Scientist: The target is an ArsR family DNA-binding transcriptional regulator from Pseudomonadota, possibly one domain of it: MIMEPAALDRIFHALSDRSRRGMVDRLGRGPASVMELAKPLSMTLPTVMKHLSVLESSGLVLSEKAGRVRTYHLQQEALGHLDRWISERNRQS

The starting binder is a nanobody: QLQLVESGGGLVQAGGSMRLSCAASRNINVYMMGWHRQAPGKQRELVAKIVNQFTRYADSVKGRFTISRDNTKNTVYLQMNSLKVEDTAVYYCAAHDMEDLADYWGQGTQVTVSS

A model of the two together, with the target as the first chain:
């Protein structure tokens, strides 16, 4: 898949924040609810939800709702595209 | 406030193809867009969703159905190939606002697959 510039911009923006990178690290170890993400990061639920909306809109994270619980999953495909973009530039150095 | 209108449903023979469209009343690039379906006597289930350029599908439709969108037309599509009788359902277009967690639904369009 060839990433459009705007789509790639959303991924870079999502990763430009240390808290959002921490959430990505945690989701790399498995799915999590908002509560499970908030507790280890010492963040309020509203703050975690704002960060998750940025991550989700970039495609780095997807969520699914089961009953009253929304579970977030890391989407490795999006990270793969970022990795390929970086690797292509590194190949020229 | 976001309005979603499905079209393209109808009767089709098994093995056939059909494309559903979902016209949105506003810009859709900020939503997770998706299709759900509900067969008689069953619960509504996710069929496909799209956010940014990334898509996900229910296992029962992988390889046969394709979700796409055209942000310039505020329209989401579901291309359905190799249709089976089991695909018979009312298909609903859905939008999820990831910032305030609001969900928006169309009225649904009937798809009937005959053998």
């Amino acid at each position: 898949m060839i990433m459009e510039p705007a789509a790639l911009d959303r991924i870079f923006h999502a990763l430009s924040d240390r808290s959002r990178r921490g959430m990505v690290d945690r989701l790399g170890r498995g799915p999590a609810s908002v509560m499970e993400l908030a507790k280890p990061l010492s963040m309020t639920l509203p703050t975690v939800m704002k960060h998750l909306s940025v991550l989700e809109s970039s495609g780095l994270v997807l969520s699914e709702k089961a009953g009253r619980v929304r579970t977030y999953h890391l989407q490795q495909e999006a990270l793969g595209h970022l990795d390929r973009w970086i690797s292509e530039r590194n190949r020229q150095s | 406030q976001l309005q979603l209108v499905e079209s393209g449903g109808g009767l089709v023979q098994a093995g056939g193809s059909m494309r559903l469209s979902c016209a949105a009343s506003r810009n859709i690039n900020v939503y997770m867009m998706g299709w759900h379906r509900q067969a008689p006597g069953k619960q509504r289930e996710l069929v496909a969703k799209i956010v940014n350029q990334f898509t996900r599908y229910a296992d029962s439709v992988k390889g046969r159905f394709t979700i796409s969108r055209d942000n310039t037309k505020n329209t989401v599509y579901l291309q359905m190939n190799s249709l089976k009788v089991e695909d018979t359902a009312v298909y609903y277009c859905a939008a999820h606002d990831m910032e305030d967690l609001a969900d928006y639904w169309g009225q649904g369009t009937q798809v009937t697959v005959s053998s």

How does it sit?

Colleague: CDR2 makes most of the contacts. Numbered sequentially along each chain, binder Asn52 and Gln53 hydrogen-bond to the target's backbone, while Phe54 lies among target Met1, Met3, Ile11, Gly59, Glu77, Ala78 and His81. CDR1 and CDR3 meet the helix bearing target Met49, Glu56 and Ser57. All structures and outcomes here are computed, not measured.

Scientist: The first step is F54P+E99V, changing that phenylalanine and binder Glu99, which grazes target Ser53. Verdict?

Colleague: Predicted to be detrimental, with no reliable placement on the target. Losing the aromatic ring is the likelier cause, though the edits aren't separated.

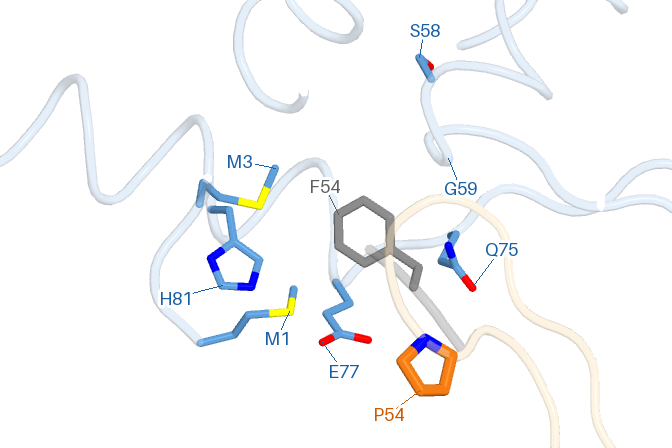
F54P is overlaid on the earlier pose, old side chain gray and new orange, with target residues including Met1, Met3 and His81 blue. The close-ups each come from a single predicted structure, whose polar contacts are dashed; the text follows the consensus of the predictions, so the two can differ.

Scientist: Binder Val51 rests on target Ser57. Is V51L tighter or looser than the baseline?

Colleague: Looser, by prediction, and its pose is uncertain. Leucine may be too long for the space.

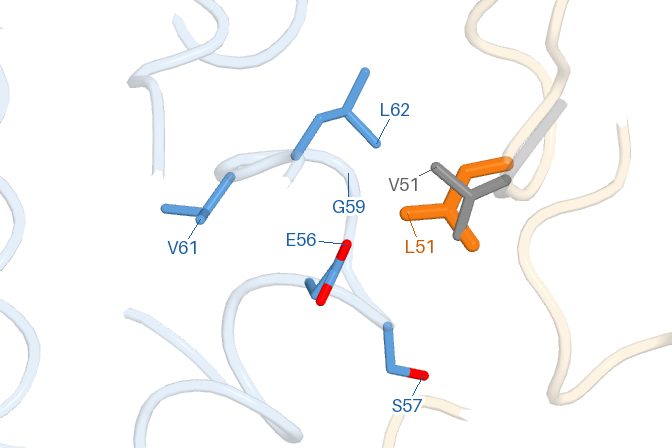
V51L is shown with target Glu56, Ser57 and Gly59.

Scientist: Binder Asn52 bonds to the backbone of target Ala7 and Ser58. Can I order N52Y without losing binding?

Colleague: No, binding is expected to drop. No convincing pose emerges; tyrosine probably cannot reproduce the small amide's bridge between two helices.

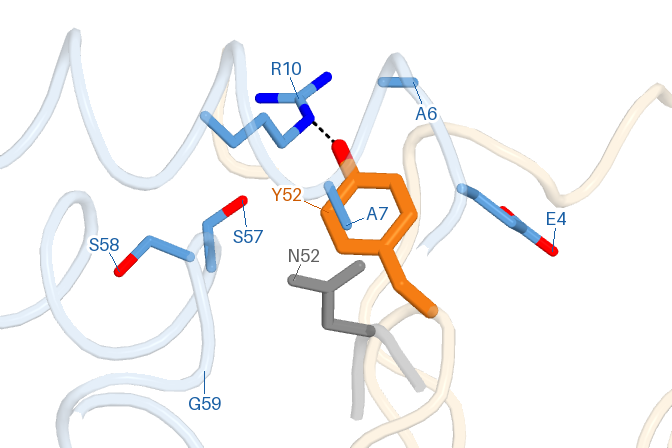
N52Y is shown with target Ala7, Arg10 and Ser58.

Scientist: N52Q keeps an amide for those same backbone contacts. Verdict?

Colleague: Computed to be detrimental, without a dependable pose. Hydrogen bonds are sensitive to geometry, so one extra carbon may misplace the amide.

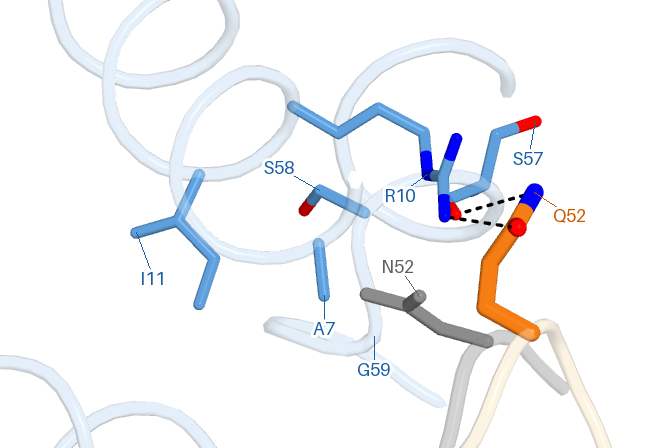
N52Q is shown with target Ala7, Ile11 and Ser58.

Scientist: Binder Met32 touches target Glu56, and binder Met98 touches Glu56 and Ser57. Is M32A+M98P tighter or looser?

Colleague: Predicted tighter, and it becomes the baseline. Ala32 hardly reaches target Glu56, while Pro98 lies against Ser53 and Glu56. Binder His96 gains a hydrogen bond to target Glu56, binder Asp103 a salt bridge to target Arg70, and binder Val51 a contact with target Gly59. Compact side chains may let the loops settle closer, but neither edit can take the credit alone.

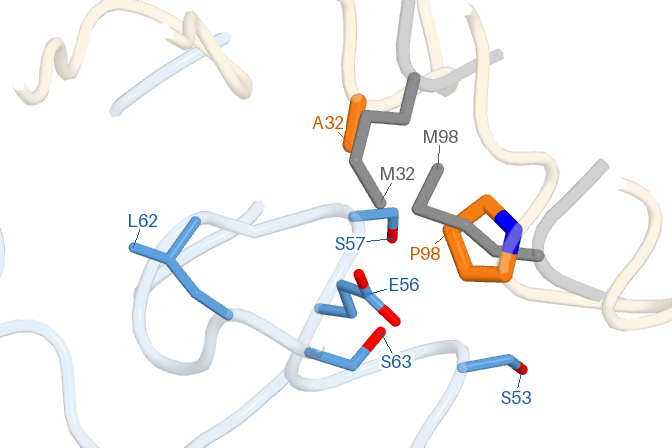
M32A+M98P is shown with target Ser53, Glu56 and Ser57.

Scientist: Binder Leu101 leans on target Met49. Can I order L101I without losing binding?

Colleague: Yes, predicted binding holds about steady. Ile101 still touches that methionine, so branching seems to matter little. The baseline keeps leucine.

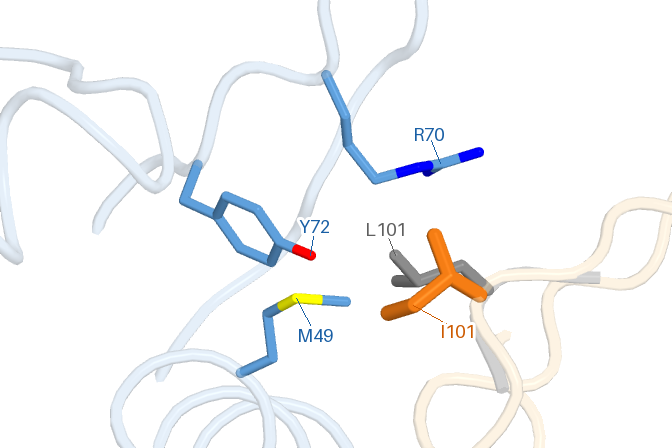
L101I is shown with target Met49, Arg70 and Tyr72.

Scientist: Binder Gln53 bonds to the backbone of target Ile2 and Glu4, and binder Phe54 fills the patch around target Met3 and Ile11. Verdict on Q53P+F54S?

Colleague: Strongly detrimental in the prediction, with no trustworthy pose. Proline lacks the side-chain amide and serine lacks the ring; either loss could be responsible.

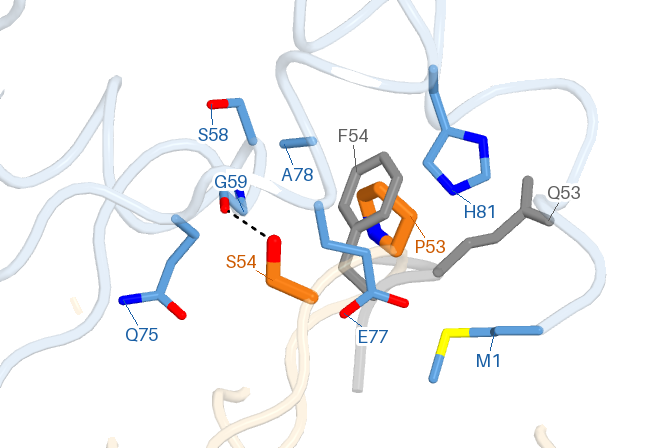
Q53P+F54S is shown with target Met1, Gly59 and His81.

Scientist: Binder Pro98 sits against target Ser53 and Glu56. Is P98N tighter or looser?

Colleague: Much looser, as modelled, and its placement is unresolved. Asparagine is more polar and flexible, which may unsettle the loop against the helix.

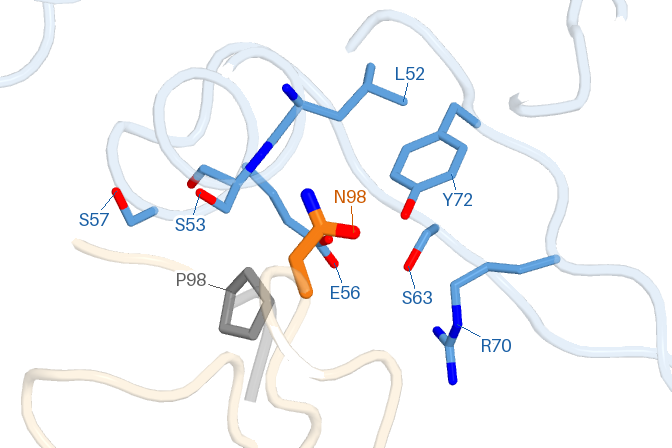
P98N is overlaid on the earlier pose beside target Ser53, Glu56 and Ser57.

Scientist: Binder Thr55 only brushes target Gln75 and Glu77. Is T55N safe to order?

Colleague: Yes, binding is expected to stay about level. Asn55 brushes the same pair, suggesting a peripheral position. The baseline is unchanged.

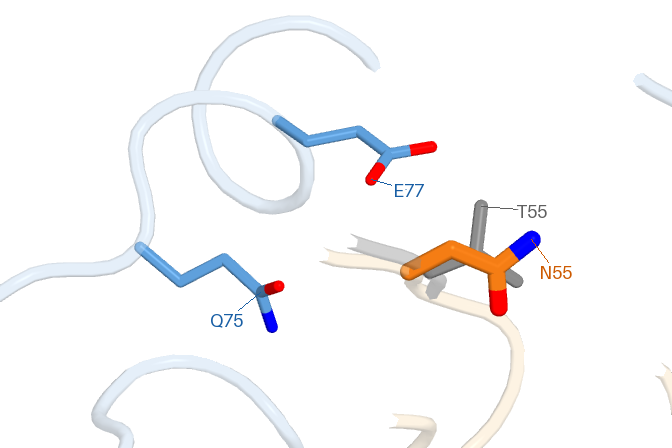
T55N is shown with target Gln75 and Glu77.

Scientist: In this baseline, binder Asn52 bonds to target Arg10 as well as Ala7 and Ser58. Verdict on N52F?

Colleague: Predicted to be severely detrimental, with no settled pose. Phenylalanine's side chain cannot make those hydrogen bonds, a plausible reason.

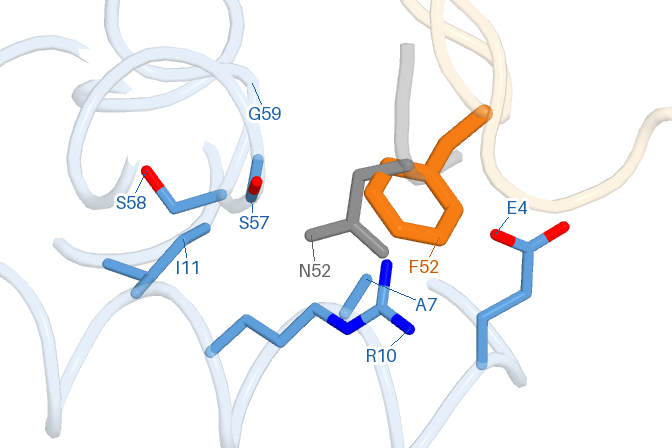
N52F is shown with target Ala7, Arg10 and Ser58.

Scientist: N52A+H96I changes that asparagine and binder His96, which bonds to target Glu56, Ser63 and Arg70. Tighter or looser?

Colleague: Far looser by prediction, and no clear arrangement emerges. Two loops lose hydrogen-bonding side chains at once, so the blame can't be divided.

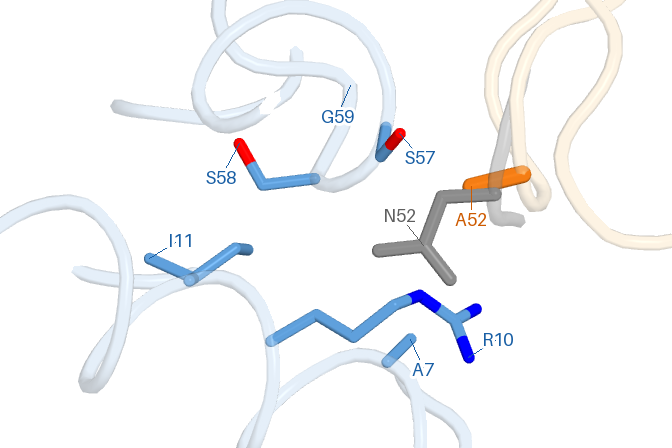
N52A is shown with target Ala7, Arg10 and Ser58.

Scientist: F54H puts a different ring where binder Phe54 meets target Met1, Met3 and Ile11. Can I order it without worry?

Colleague: No, computed binding falls sharply and the pose is unreliable. Histidine is smaller and more polar, so the patch seems to need hydrophobic bulk beyond mere aromaticity.

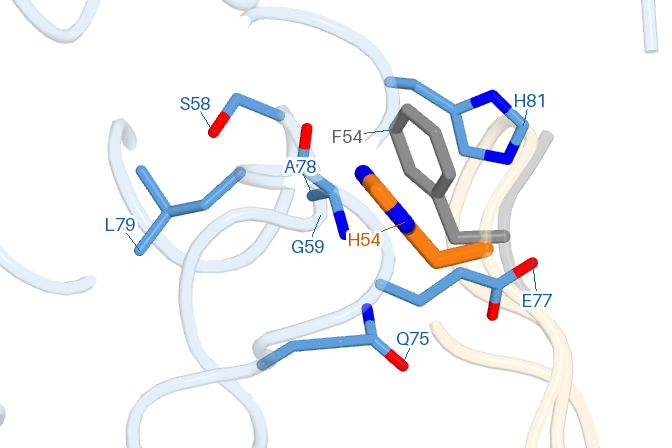
F54H is overlaid on the earlier pose beside target Gly59, Ala78 and His81.

Scientist: What is the verdict on P98L, at the binder's contact with target Ser53 and Glu56?

Colleague: Detrimental, as predicted. Leu98 touches target Glu56 and Ser57, and its backbone bonds to Ser53. Binder Lys49 gains a salt bridge to target Glu56 but nears the like-charged Arg70. Binder Asn29 loses its bonds to target Arg10, and binder Val51 leaves target Gly59. Leucine apparently preserves local packing while shifting the wider fit.

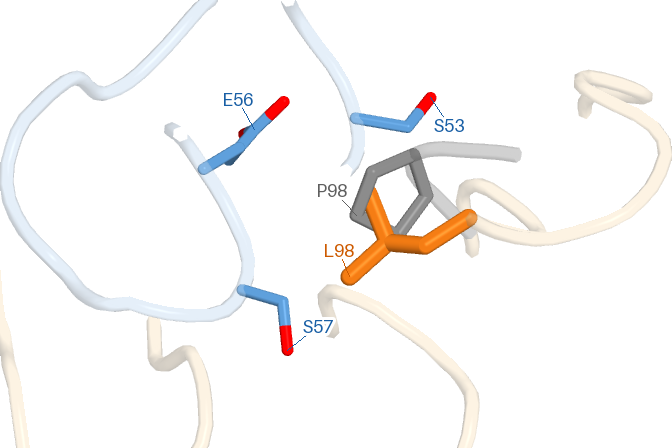
P98L is shown with target Ser53, Glu56 and Ser57.

Scientist: Binder Arg56 rests on target Leu62. Is R56P tighter or looser?

Colleague: Modelled as tighter, and it is carried forward. Pro56 touches target Leu62 and Gln75, and binder His36 gains a bond to target Glu64. Binder Asn29 and Val51 lose their contacts with target Arg10 and Gly59, respectively. Proline may steady the backbone, but the contacts alone don't explain the gain.

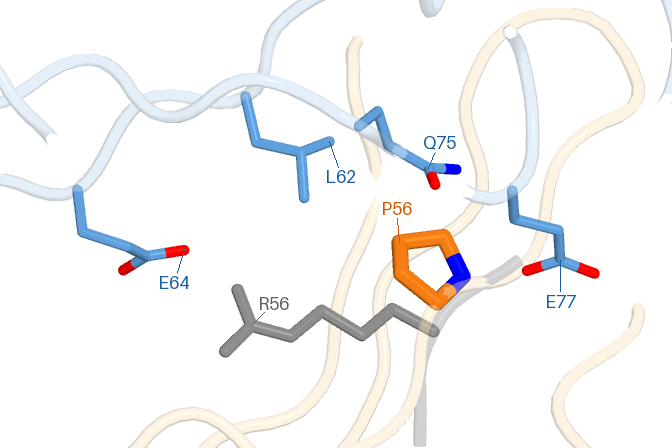
R56P is shown with target Leu62, Glu64 and Gln75.

Scientist: P98S keeps a small residue where binder Pro98 meets target Ser53 and Glu56. Can I order it without losing binding?

Colleague: No, a large drop is predicted, with no credible pose. Serine and asparagine both cost more than leucine, which suggests that nonpolar character matters here alongside proline's shape.

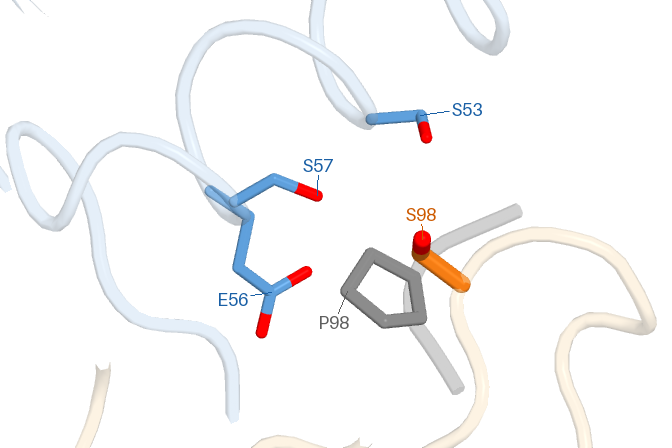
P98S is overlaid on the earlier pose beside target Ser53, Glu56 and Ser57.

Scientist: Verdict on N52W, replacing the binder's link to target Ala7, Arg10 and Ser58?

Colleague: Computed to be detrimental. Trp52 lies against target Arg10 and bonds to the backbone of Ser57, but the original bridge is gone, and binder Gln53 loses packing with target Met1, Glu4 and Ala7. A large ring can apparently fit, at a cost to its neighbor.

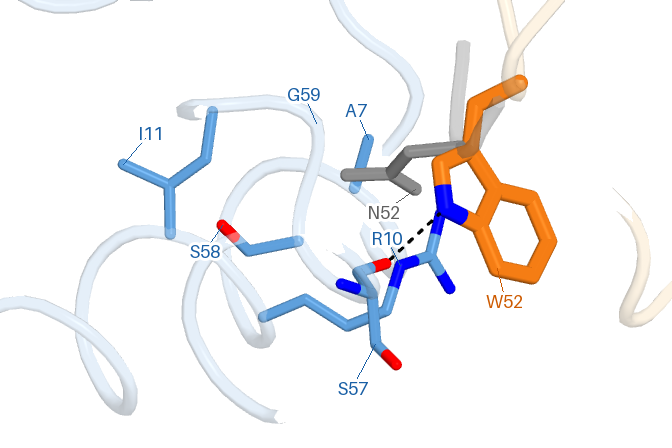
N52W is shown with target Arg10, Ser57 and Ser58.

Scientist: L101D puts a charge where binder Leu101 touches target Met49. Tighter or looser?

Colleague: Predicted tighter, making it the baseline. Asp101 keeps that contact and adds a salt bridge to target Arg70, the likely source of the gain. Binder Val51 regains target Gly59, while binder Pro56 loses target Gln75.

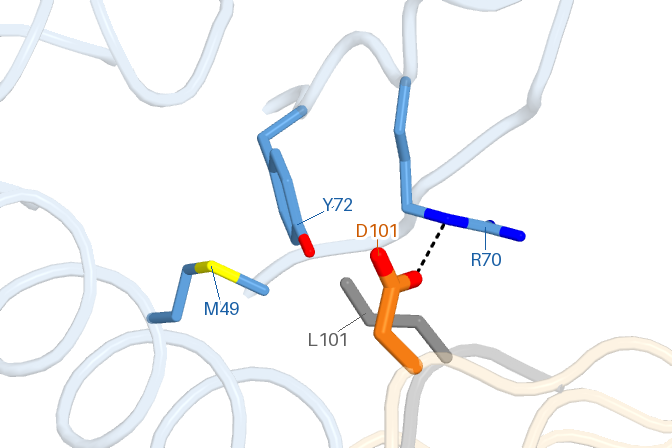
L101D is shown with target Met49, Arg70 and Tyr72.

Scientist: F54R+D101E changes the binder's ring in the hydrophobic patch and its aspartate at target Met49 and Arg70. Safe to order?

Colleague: No, expected binding drops steeply, and the placement is uncertain. A charge in that patch is the likelier culprit, though the longer acid isn't assessed alone.

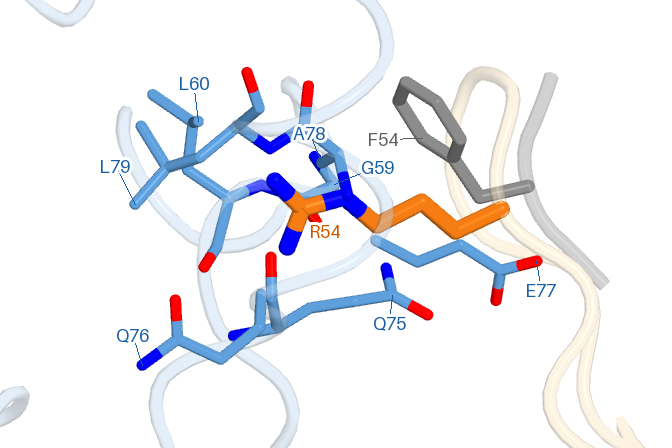
F54R is overlaid on the earlier pose beside target Gly59, Glu77 and Ala78.

Scientist: Which design ranks highest overall?

Colleague: The one carrying M32A+R56P+M98P+L101D. It ranks far above the start, with moderate confidence in its predicted interface: QLQLVESGGGLVQAGGSMRLSCAASRNINVYAMGWHRQAPGKQRELVAKIVNQFTPYADSVKGRFTISRDNTKNTVYLQMNSLKVEDTAVYYCAAHDPEDDADYWGQGTQVTVSS

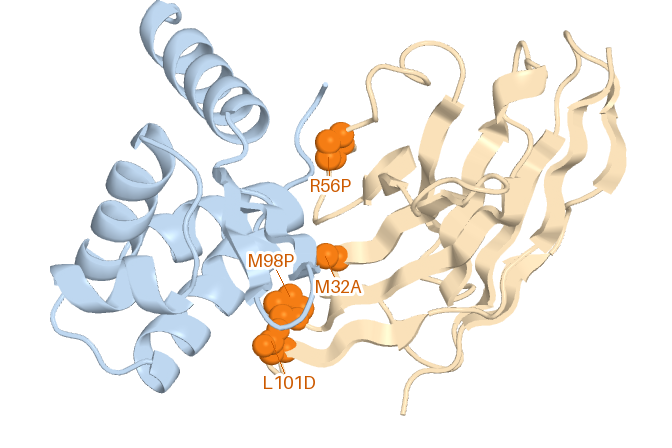
The final complex has the target pale blue, the binder pale orange and the side chains changed from the start as orange spheres.

Scientist: So what does this target want from a binder?

Colleague: In CDR2, the predictions favor Phe54 against the target's hydrophobic patch, Asn52 and Gln53 bonding to its backbone, a compact Val51 and proline at 56. In CDR3, they favor Pro98 against the target helix, together with Ala32 from CDR1. They also favor binder His96 bonding to target Glu56 and Arg70, with binder Asp101 and Asp103 pairing with that arginine. The evidence for Ala32, Gln53 and His96 comes from paired edits, and for Asp103 from contacts only.

Binder position 55 tolerates asparagine. The predictions argue against lengthening Val51, replacing Asn52 even with glutamine, trading Phe54 for something smaller or more polar, and putting a polar side chain at 98.